# Substitutions in a minibinder against an Immunity protein 63 domain-containing protein

The target was an Immunity protein 63 domain-containing protein from Gammaproteobacteria.

Target sequence: MRFADMLLSIAEIQKKVDEMALRAGLPRHSVNLCTEPIGEGTPYITFENNMYNYIYSERGYEFSRRVTKSLDELLYWIMSELAHKAAFQYELDHRVEGRDGRRIAFPKFIELMANMNSAWESEARHEIQKILAESPYDDSLYT

Starting binder: NIENMTPEQLEKRLKEILNMMEGFSIPKEKAEELAEIILEAFKEPDKERRKELVEEAKEFFRELIAEGGLLEAFSEQRKEIEEILDEILKMR

Here is the predicted structure of the unmutated complex.
Amino acid sequence: MRFADMLLSIAEIQKKVDEMALRAGLPRHSVNLCTEPIGEGTPYITFENNMYNYIYSERGYEFSRRVTKSLDELLYWIMSELAHKAAFQYELDHRVEGRDGRRIAFPKFIELMANMNSAWESEARHEIQKILAESPYDDSLYT
Amino acid sequence: NIENMTPEQLEKRLKEILNMMEGFSIPKEKAEELAEIILEAFKEPDKERRKELVEEAKEFFRELIAEGGLLEAFSEQRKEIEEILDEILKMR
């Protein structure tokens, strides 16, 4: 089997995750990857059918499964979860009363994703633009 | 403590929580529907009817979460909604 056709191990994926977290200024081990369900809301990774599977389940029920051969796509899913969580915490720490918190959280999310991988900036920005098209910033909820 | 809130205060709180989830895990229209069910449960004086509305809200929320993904990222918001529902169920 050629190296280009092989999936990375969980330990190899964990190392890349830790490196990207550090590049974004987040603690090493900010994400601890799992290969089996350990609790509600925590995704886990399986390697079925020579594909990465990114799975959300709860009490034996599978809510969602995303499948890819692309390491970059898998890492994007993993790191976007971390980046969102960190961006929301940043918003809490810098909250401006009377303003939609997403005005702080969304630019921070884009910054974090870009620092993890510069190629991800455009993807992150596009995702945020799509959200805002459906739900524009609205400060009136916060007065 | 939720028993001391007005419906308007609860509505504002719900909108704040759900606004952070909109577009990622929950479409805006579905977030509004969820808030309406929760407020109906909050205003319901009959304990058995309130229990039914809380269960309806829990099921509606569960379905939205399952469709949306990003469950870890919004774990705090999810916990807060679940706590609100549990408090409504415990009201006199």

All structures and binding changes here were predicted by computer, and none was measured at the bench.

## Mutant 1: E16K and F24N

With E16K and F24N, the binder was predicted to bind far more tightly. In helix 1, K16 kept the glutamate's contact with target Y142 and added L141. In the following loop, F24 had lain against target H84, F106, I128 and I131, whereas the smaller, polar N24 met only I131. Binder K28 also gained a backbone hydrogen bond with target E134. Neither substitution was tested alone, and both went into the new baseline.

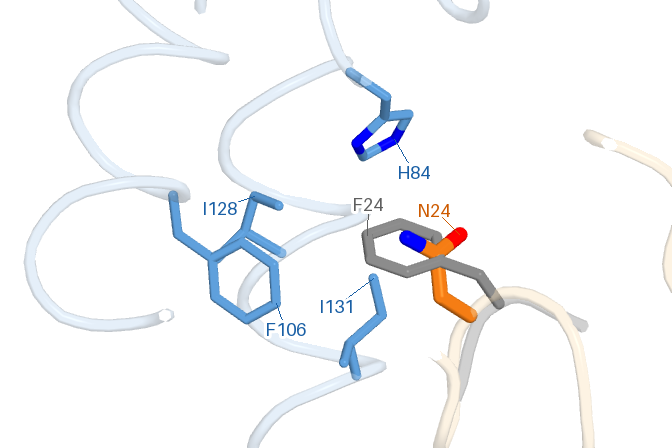
F24N near target H84, F106, I128 and I131, with the old side chain gray, the new one orange and target residues blue. Here and below, any dashes link polar atoms that lie close in one sampled model; the discussion ignores those that don't recur across predictions.

## Mutant 2: A73G and F74A

According to the prediction, A73G with F74A made the binder much worse at holding the target. In helix 4, A73 had rested on target H84 and F74 on target F88. Glycine only grazed those residues, and A74 had no steady partner. Lost aromatic packing and a more flexible helix could both have contributed.

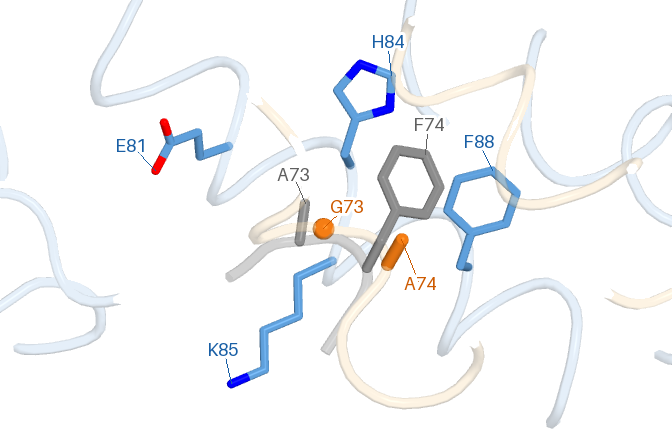
A73G and F74A beside target E81, H84, K85 and F88.

## Mutant 3: F74L and E76T

After F74L and E76T, affinity was expected to decrease. Leucine still reached target F88, and position 76 made no steady contact either way, but binder L71 lost its contacts with target Y56 and E81. Leucine may have been an imperfect stand-in for the ring, although E76T could also have mattered.

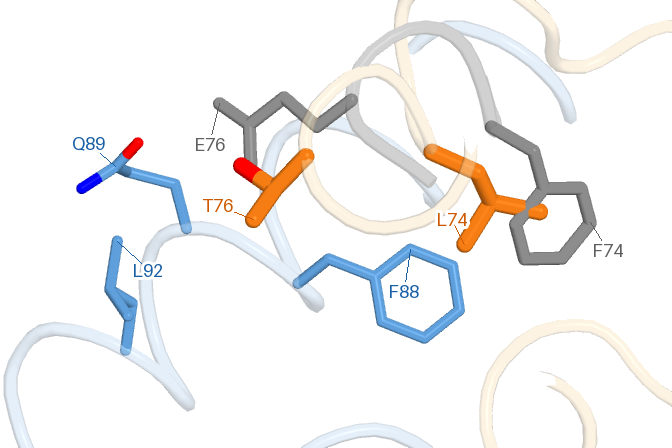
F74L and E76T with target F88, Q89 and L92.

## Mutant 4: K12E and K28P

With K12E and K28P, modelled binding was much weaker. K12 in helix 1 had leaned on target L141 and hydrogen-bonded to the T143 backbone, while the shorter, acidic glutamate hardly reached either. In helix 2, P28 still touched target E134 but lost the backbone hydrogen bond, consistent with proline lacking an amide hydrogen.

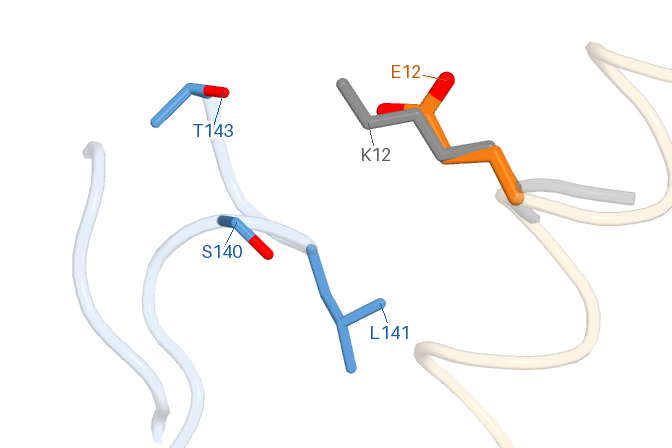
K12E next to target S140, L141 and T143.

## Mutant 5: M20V

The prediction had M20V making the binder better at holding the target. This helix 1 methionine had contacted target F88 and R102, and valine kept only F88. Further away, binder G68 gained a backbone hydrogen bond with target R66, while binder L71 and E72 picked up target F63 and P43, respectively. The compact side chain perhaps let that stretch settle closer. M20V joined the baseline.

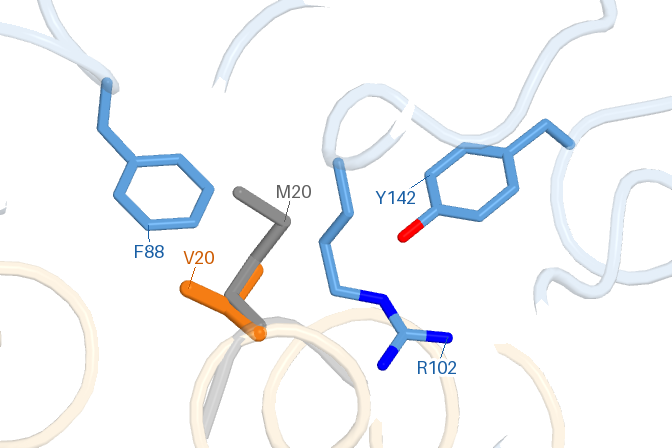
M20V among target F88, R102 and Y142.

## Mutant 6: L71P and E72G

Following L71P and E72G, predicted affinity fell sharply. Both loop residues had formed backbone hydrogen bonds with target E81, and both bonds disappeared. Proline retained target Y56 and F63 but lost G41, while glycine gave up target T42 and P43. Keeping some hydrophobic contact was apparently not enough to anchor this loop.

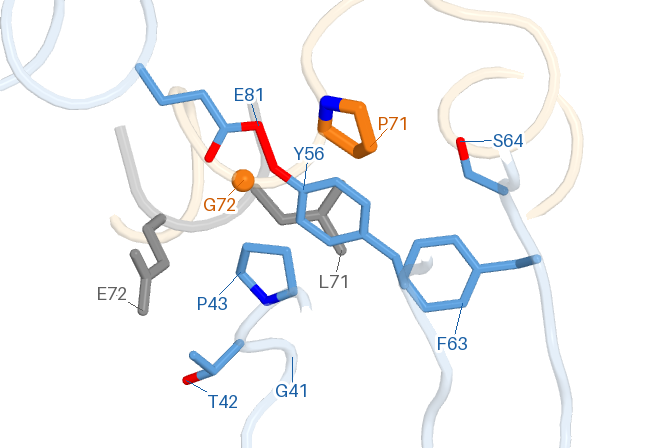
L71P and E72G facing target T42, P43, Y56, F63 and E81.

## Mutant 7: R62F

With R62F, the binder was predicted to bind less tightly. The helix 3 arginine had no steady partner, and phenylalanine found target F63. However, binder A66 lost its backbone hydrogen bond with target S64, and binder E72 left target P43. The new aromatic contact seemed to cost more than it gave.

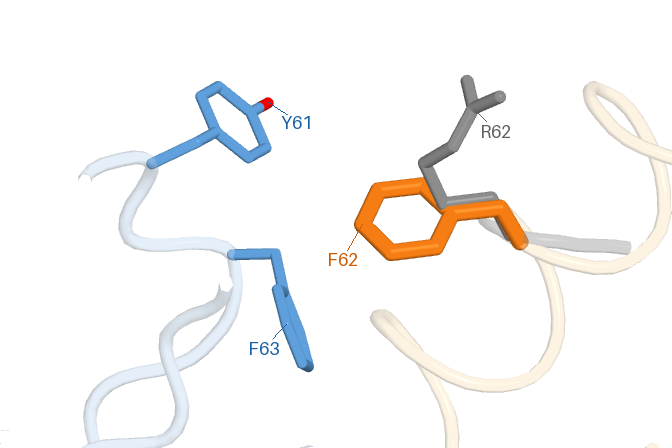
R62F alongside target Y61 and F63.

## Mutant 8: E72N and F74I

By the prediction, E72N with F74I left the binder far worse at gripping the target. N72 preserved the backbone hydrogen bond with target E81 but lost target T42 and P43. The branched I74 no longer held target F88, so two neighbouring anchors were affected at once.

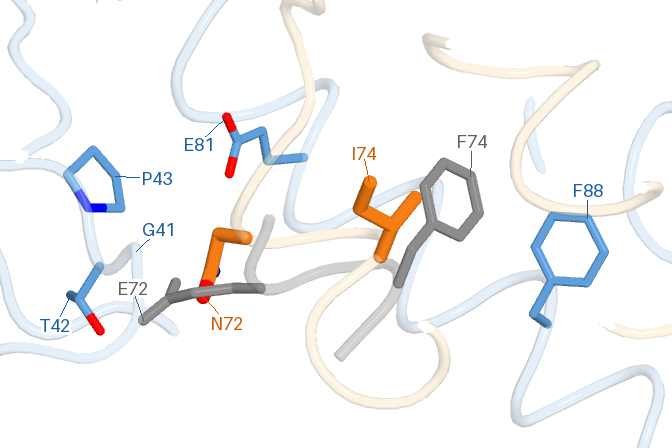
E72N and F74I with target T42, P43, E81 and F88.

## Mutant 9: E67R and A73E

Given E67R and A73E, affinity was expected to drop steeply. E67 in helix 3 had only brushed target R66, whereas A73 sat against target E81 and K85. The mutant could not be placed reliably, so its contacts were unknown. A glutamate at 73 might have crowded and repelled target E81.

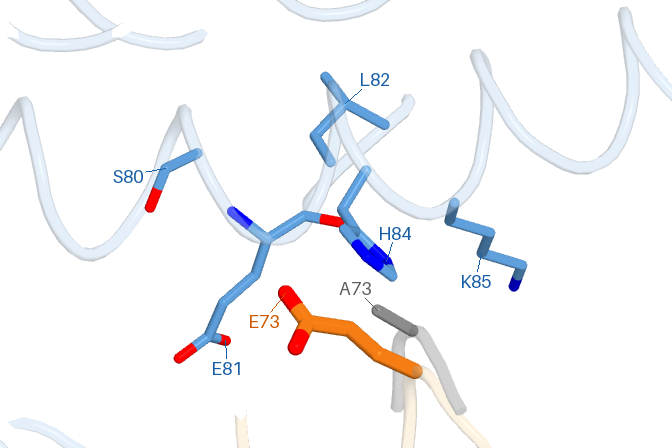
A73E near target E81, H84 and K85.

## Mutant 10: R62F and R78K

With R62F and R78K, computed binding was weaker. F62 again met target F63, and this time binder L71 lost that residue. In helix 4, R78 had skimmed target E40 and G41, and lysine skimmed only E40. The conservative swap did not rescue R62F.

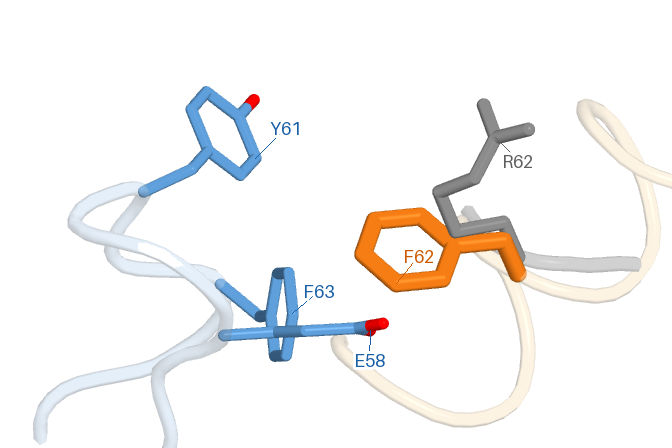
R62F by target E58, Y61 and F63.

## Mutant 11: E72G

According to the prediction, E72G alone made the binder much worse at holding the target. Glutamate had hydrogen-bonded to target T42, nestled against P43 and made a backbone bond with E81. Glycine kept only glancing contacts, and binder A73 also lost its bond with target E81. Removing a negative charge near that acidic residue apparently could not offset a looser loop.

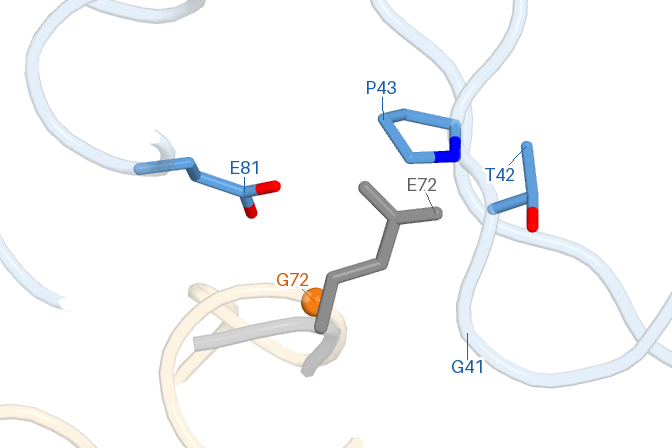
E72G opposite target G41, T42, P43 and E81.

## Mutant 12: N24Y

After N24Y, predicted affinity decreased. Asparagine had touched only target I131, and tyrosine added F106 and a hydrogen bond to H84. Meanwhile, binder A66 and G68 lost their backbone bonds with target S64 and R66. A large ring here may have pulled helix 3 away from that strand, which would also fit mutant 1.

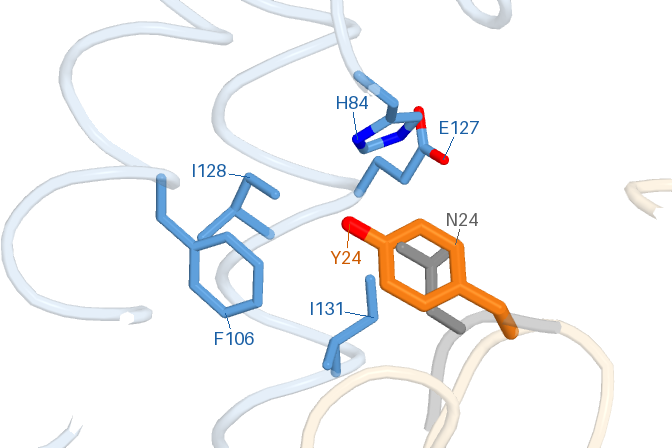
N24Y amid target H84, F106, I128 and I131.

## Mutant 13: P27L

With P27L, the binder was predicted to bind far less tightly. The loop proline had scarcely touched target E134, and the mutant had no dependable binding position. Contacts did not explain the result, though proline's rigidity may have shaped the entry into helix 2.

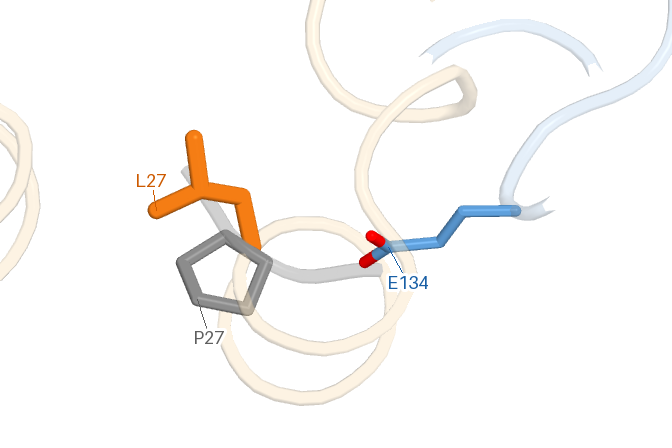
P27L, overlaid on the baseline pose, near target E134.

## Mutant 14: E67F

In the prediction, E67F made the binder far worse at holding on. Glutamate had lightly touched target R66, and phenylalanine found no steady partner. Hydrogen bonds from binder A66 to target S64 and from binder E72 to target T42 vanished, for reasons the local contacts left unclear.

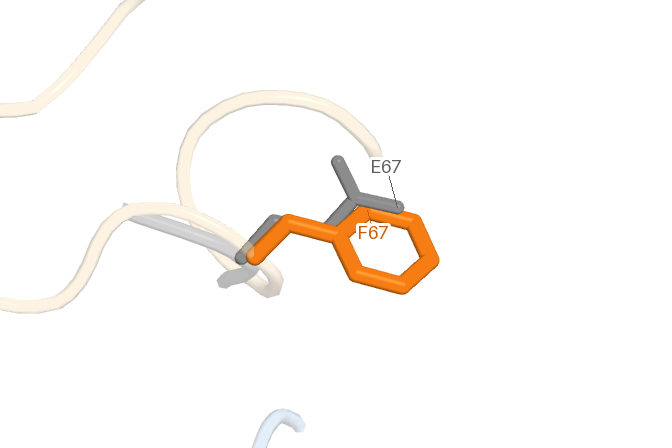
E67F, with no target residue close enough to draw.

## Mutant 15: K16T and A66V

Following K16T and A66V, affinity was expected to fall greatly. K16 had lain along target L141 and Y142, and A66 had engaged target F63 and S64. No trustworthy complex emerged. Both replacements branch near the backbone, which helices tend to disfavor, but their effects could not be separated.

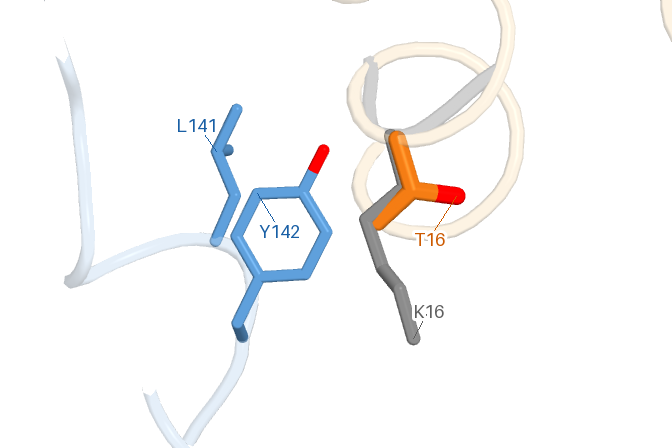
K16T, laid onto the baseline pose, beside target L141 and Y142.

## Mutant 16: G23R

With G23R, predicted binding was far weaker. The loop glycine had made only faint contact with target I131 and E134, and the mutant's placement was uncertain. Arginine may have been too bulky, or the turn may have needed backbone angles that suit glycine.

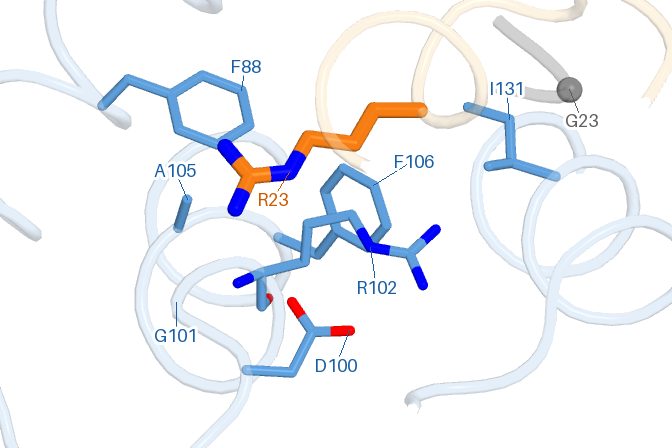
G23R, superimposed on the baseline pose, among target F88, R102, F106 and I131.

## Mutant 17: L70P

According to the prediction, L70P greatly weakened the binder's hold. The loop leucine had rested against target E81 and H84 and formed a backbone hydrogen bond with Y56. Proline kept only E81, and the helix 3 bonds with target S64 and R66 went too, suggesting a distorted backbone.

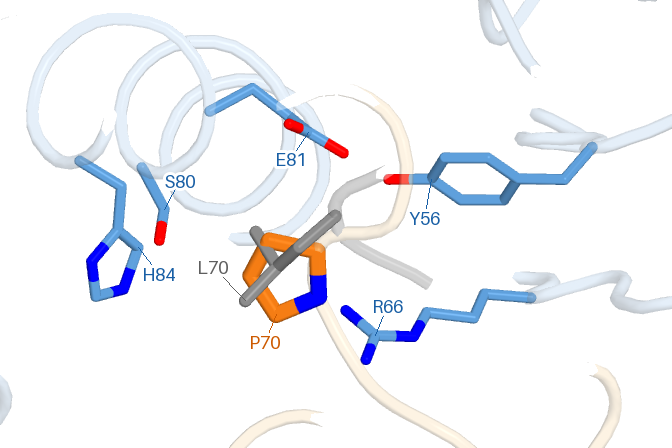
L70P with target Y56, R66, E81 and H84.

## Mutant 18: M21D and L71P

Given M21D and L71P, computed affinity dropped sharply. M21 in helix 1 had no steady target contact, while L71 had engaged target G41, Y56, F63 and E81. The mutant's pose was unreliable. Proline probably broke the bond with target E81, as in mutant 6, and aspartate may have disturbed the binder's own fold.

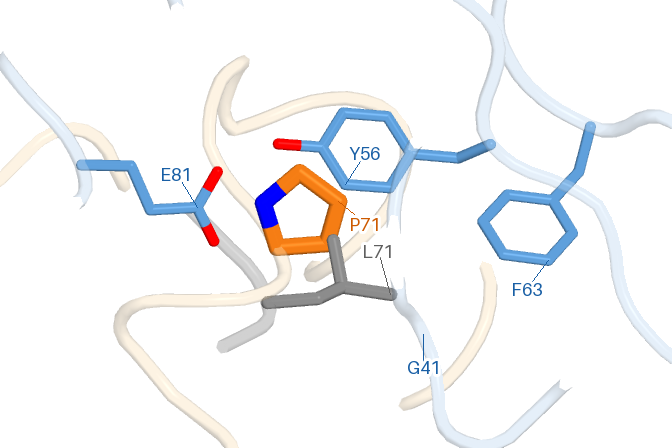
L71P, overlaid on the baseline pose, facing target G41, Y56, F63 and E81.

## Mutant 19: F74R

With F74R, the binder was predicted to bind much less tightly. Arginine left target F88 for P43 and a salt bridge with E81. The binder shifted, and its N24 and K28 lost target I131 and E134. The charge pair seemed a poor trade for the aromatic contact.

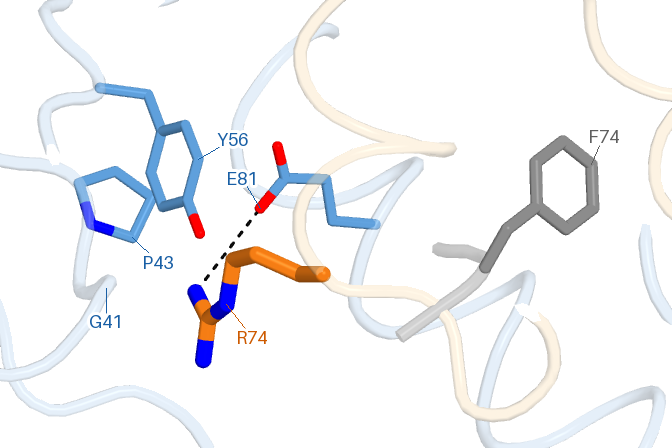
F74R, with the old binder laid onto the new pose, near target G41, P43, Y56 and E81.

## What this target wants from a binder

The best design carried E16K, F24N and M20V, and was predicted to bind far better than the starting binder.

Final binder: NIENMTPEQLEKRLKKILNVMEGNSIPKEKAEELAEIILEAFKEPDKERRKELVEEAKEFFRELIAEGGLLEAFSEQRKEIEEILDEILKMR

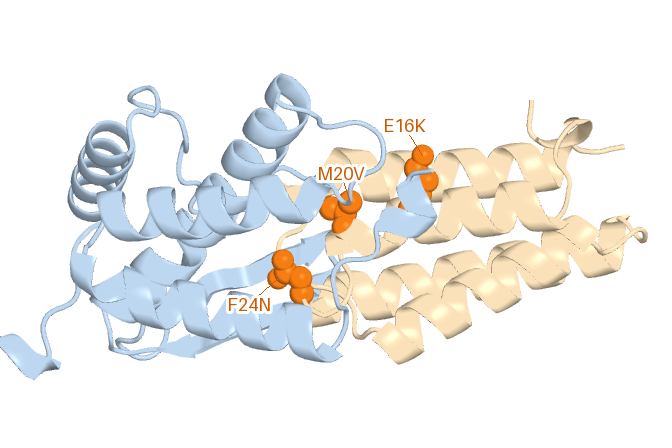
The final complex, with the target pale blue, the binder pale orange and side chains that differ from the start as orange spheres.

The predictions favored an intact stretch from binder A66 to F74, with backbone hydrogen bonds to target Y56, S64, R66 and E81. Its preferred side chains were leucines at 70 and 71 for packing, glutamate at 72 for target T42 and P43, a small alanine at 73, and phenylalanine at 74 for target F88. The evidence for 71 and 73 came only from paired substitutions.

In helix 1, they favored a compact hydrophobic V20 against target F88 and, again from paired changes, lysines at 12 and 16 along target L141 to T143. Binder N19, never varied, hydrogen-bonded to target D100, R102 and Y142. The following loop did best with G23, a small polar N24 and P27.

The predictions disfavored proline at 70, glycine at 72, arginine at 23 or 74, and aromatic rings at 24, 62 or 67. Several substitutions made a new local contact yet lowered predicted affinity while contacts elsewhere were lost, so each is best judged across the whole interface.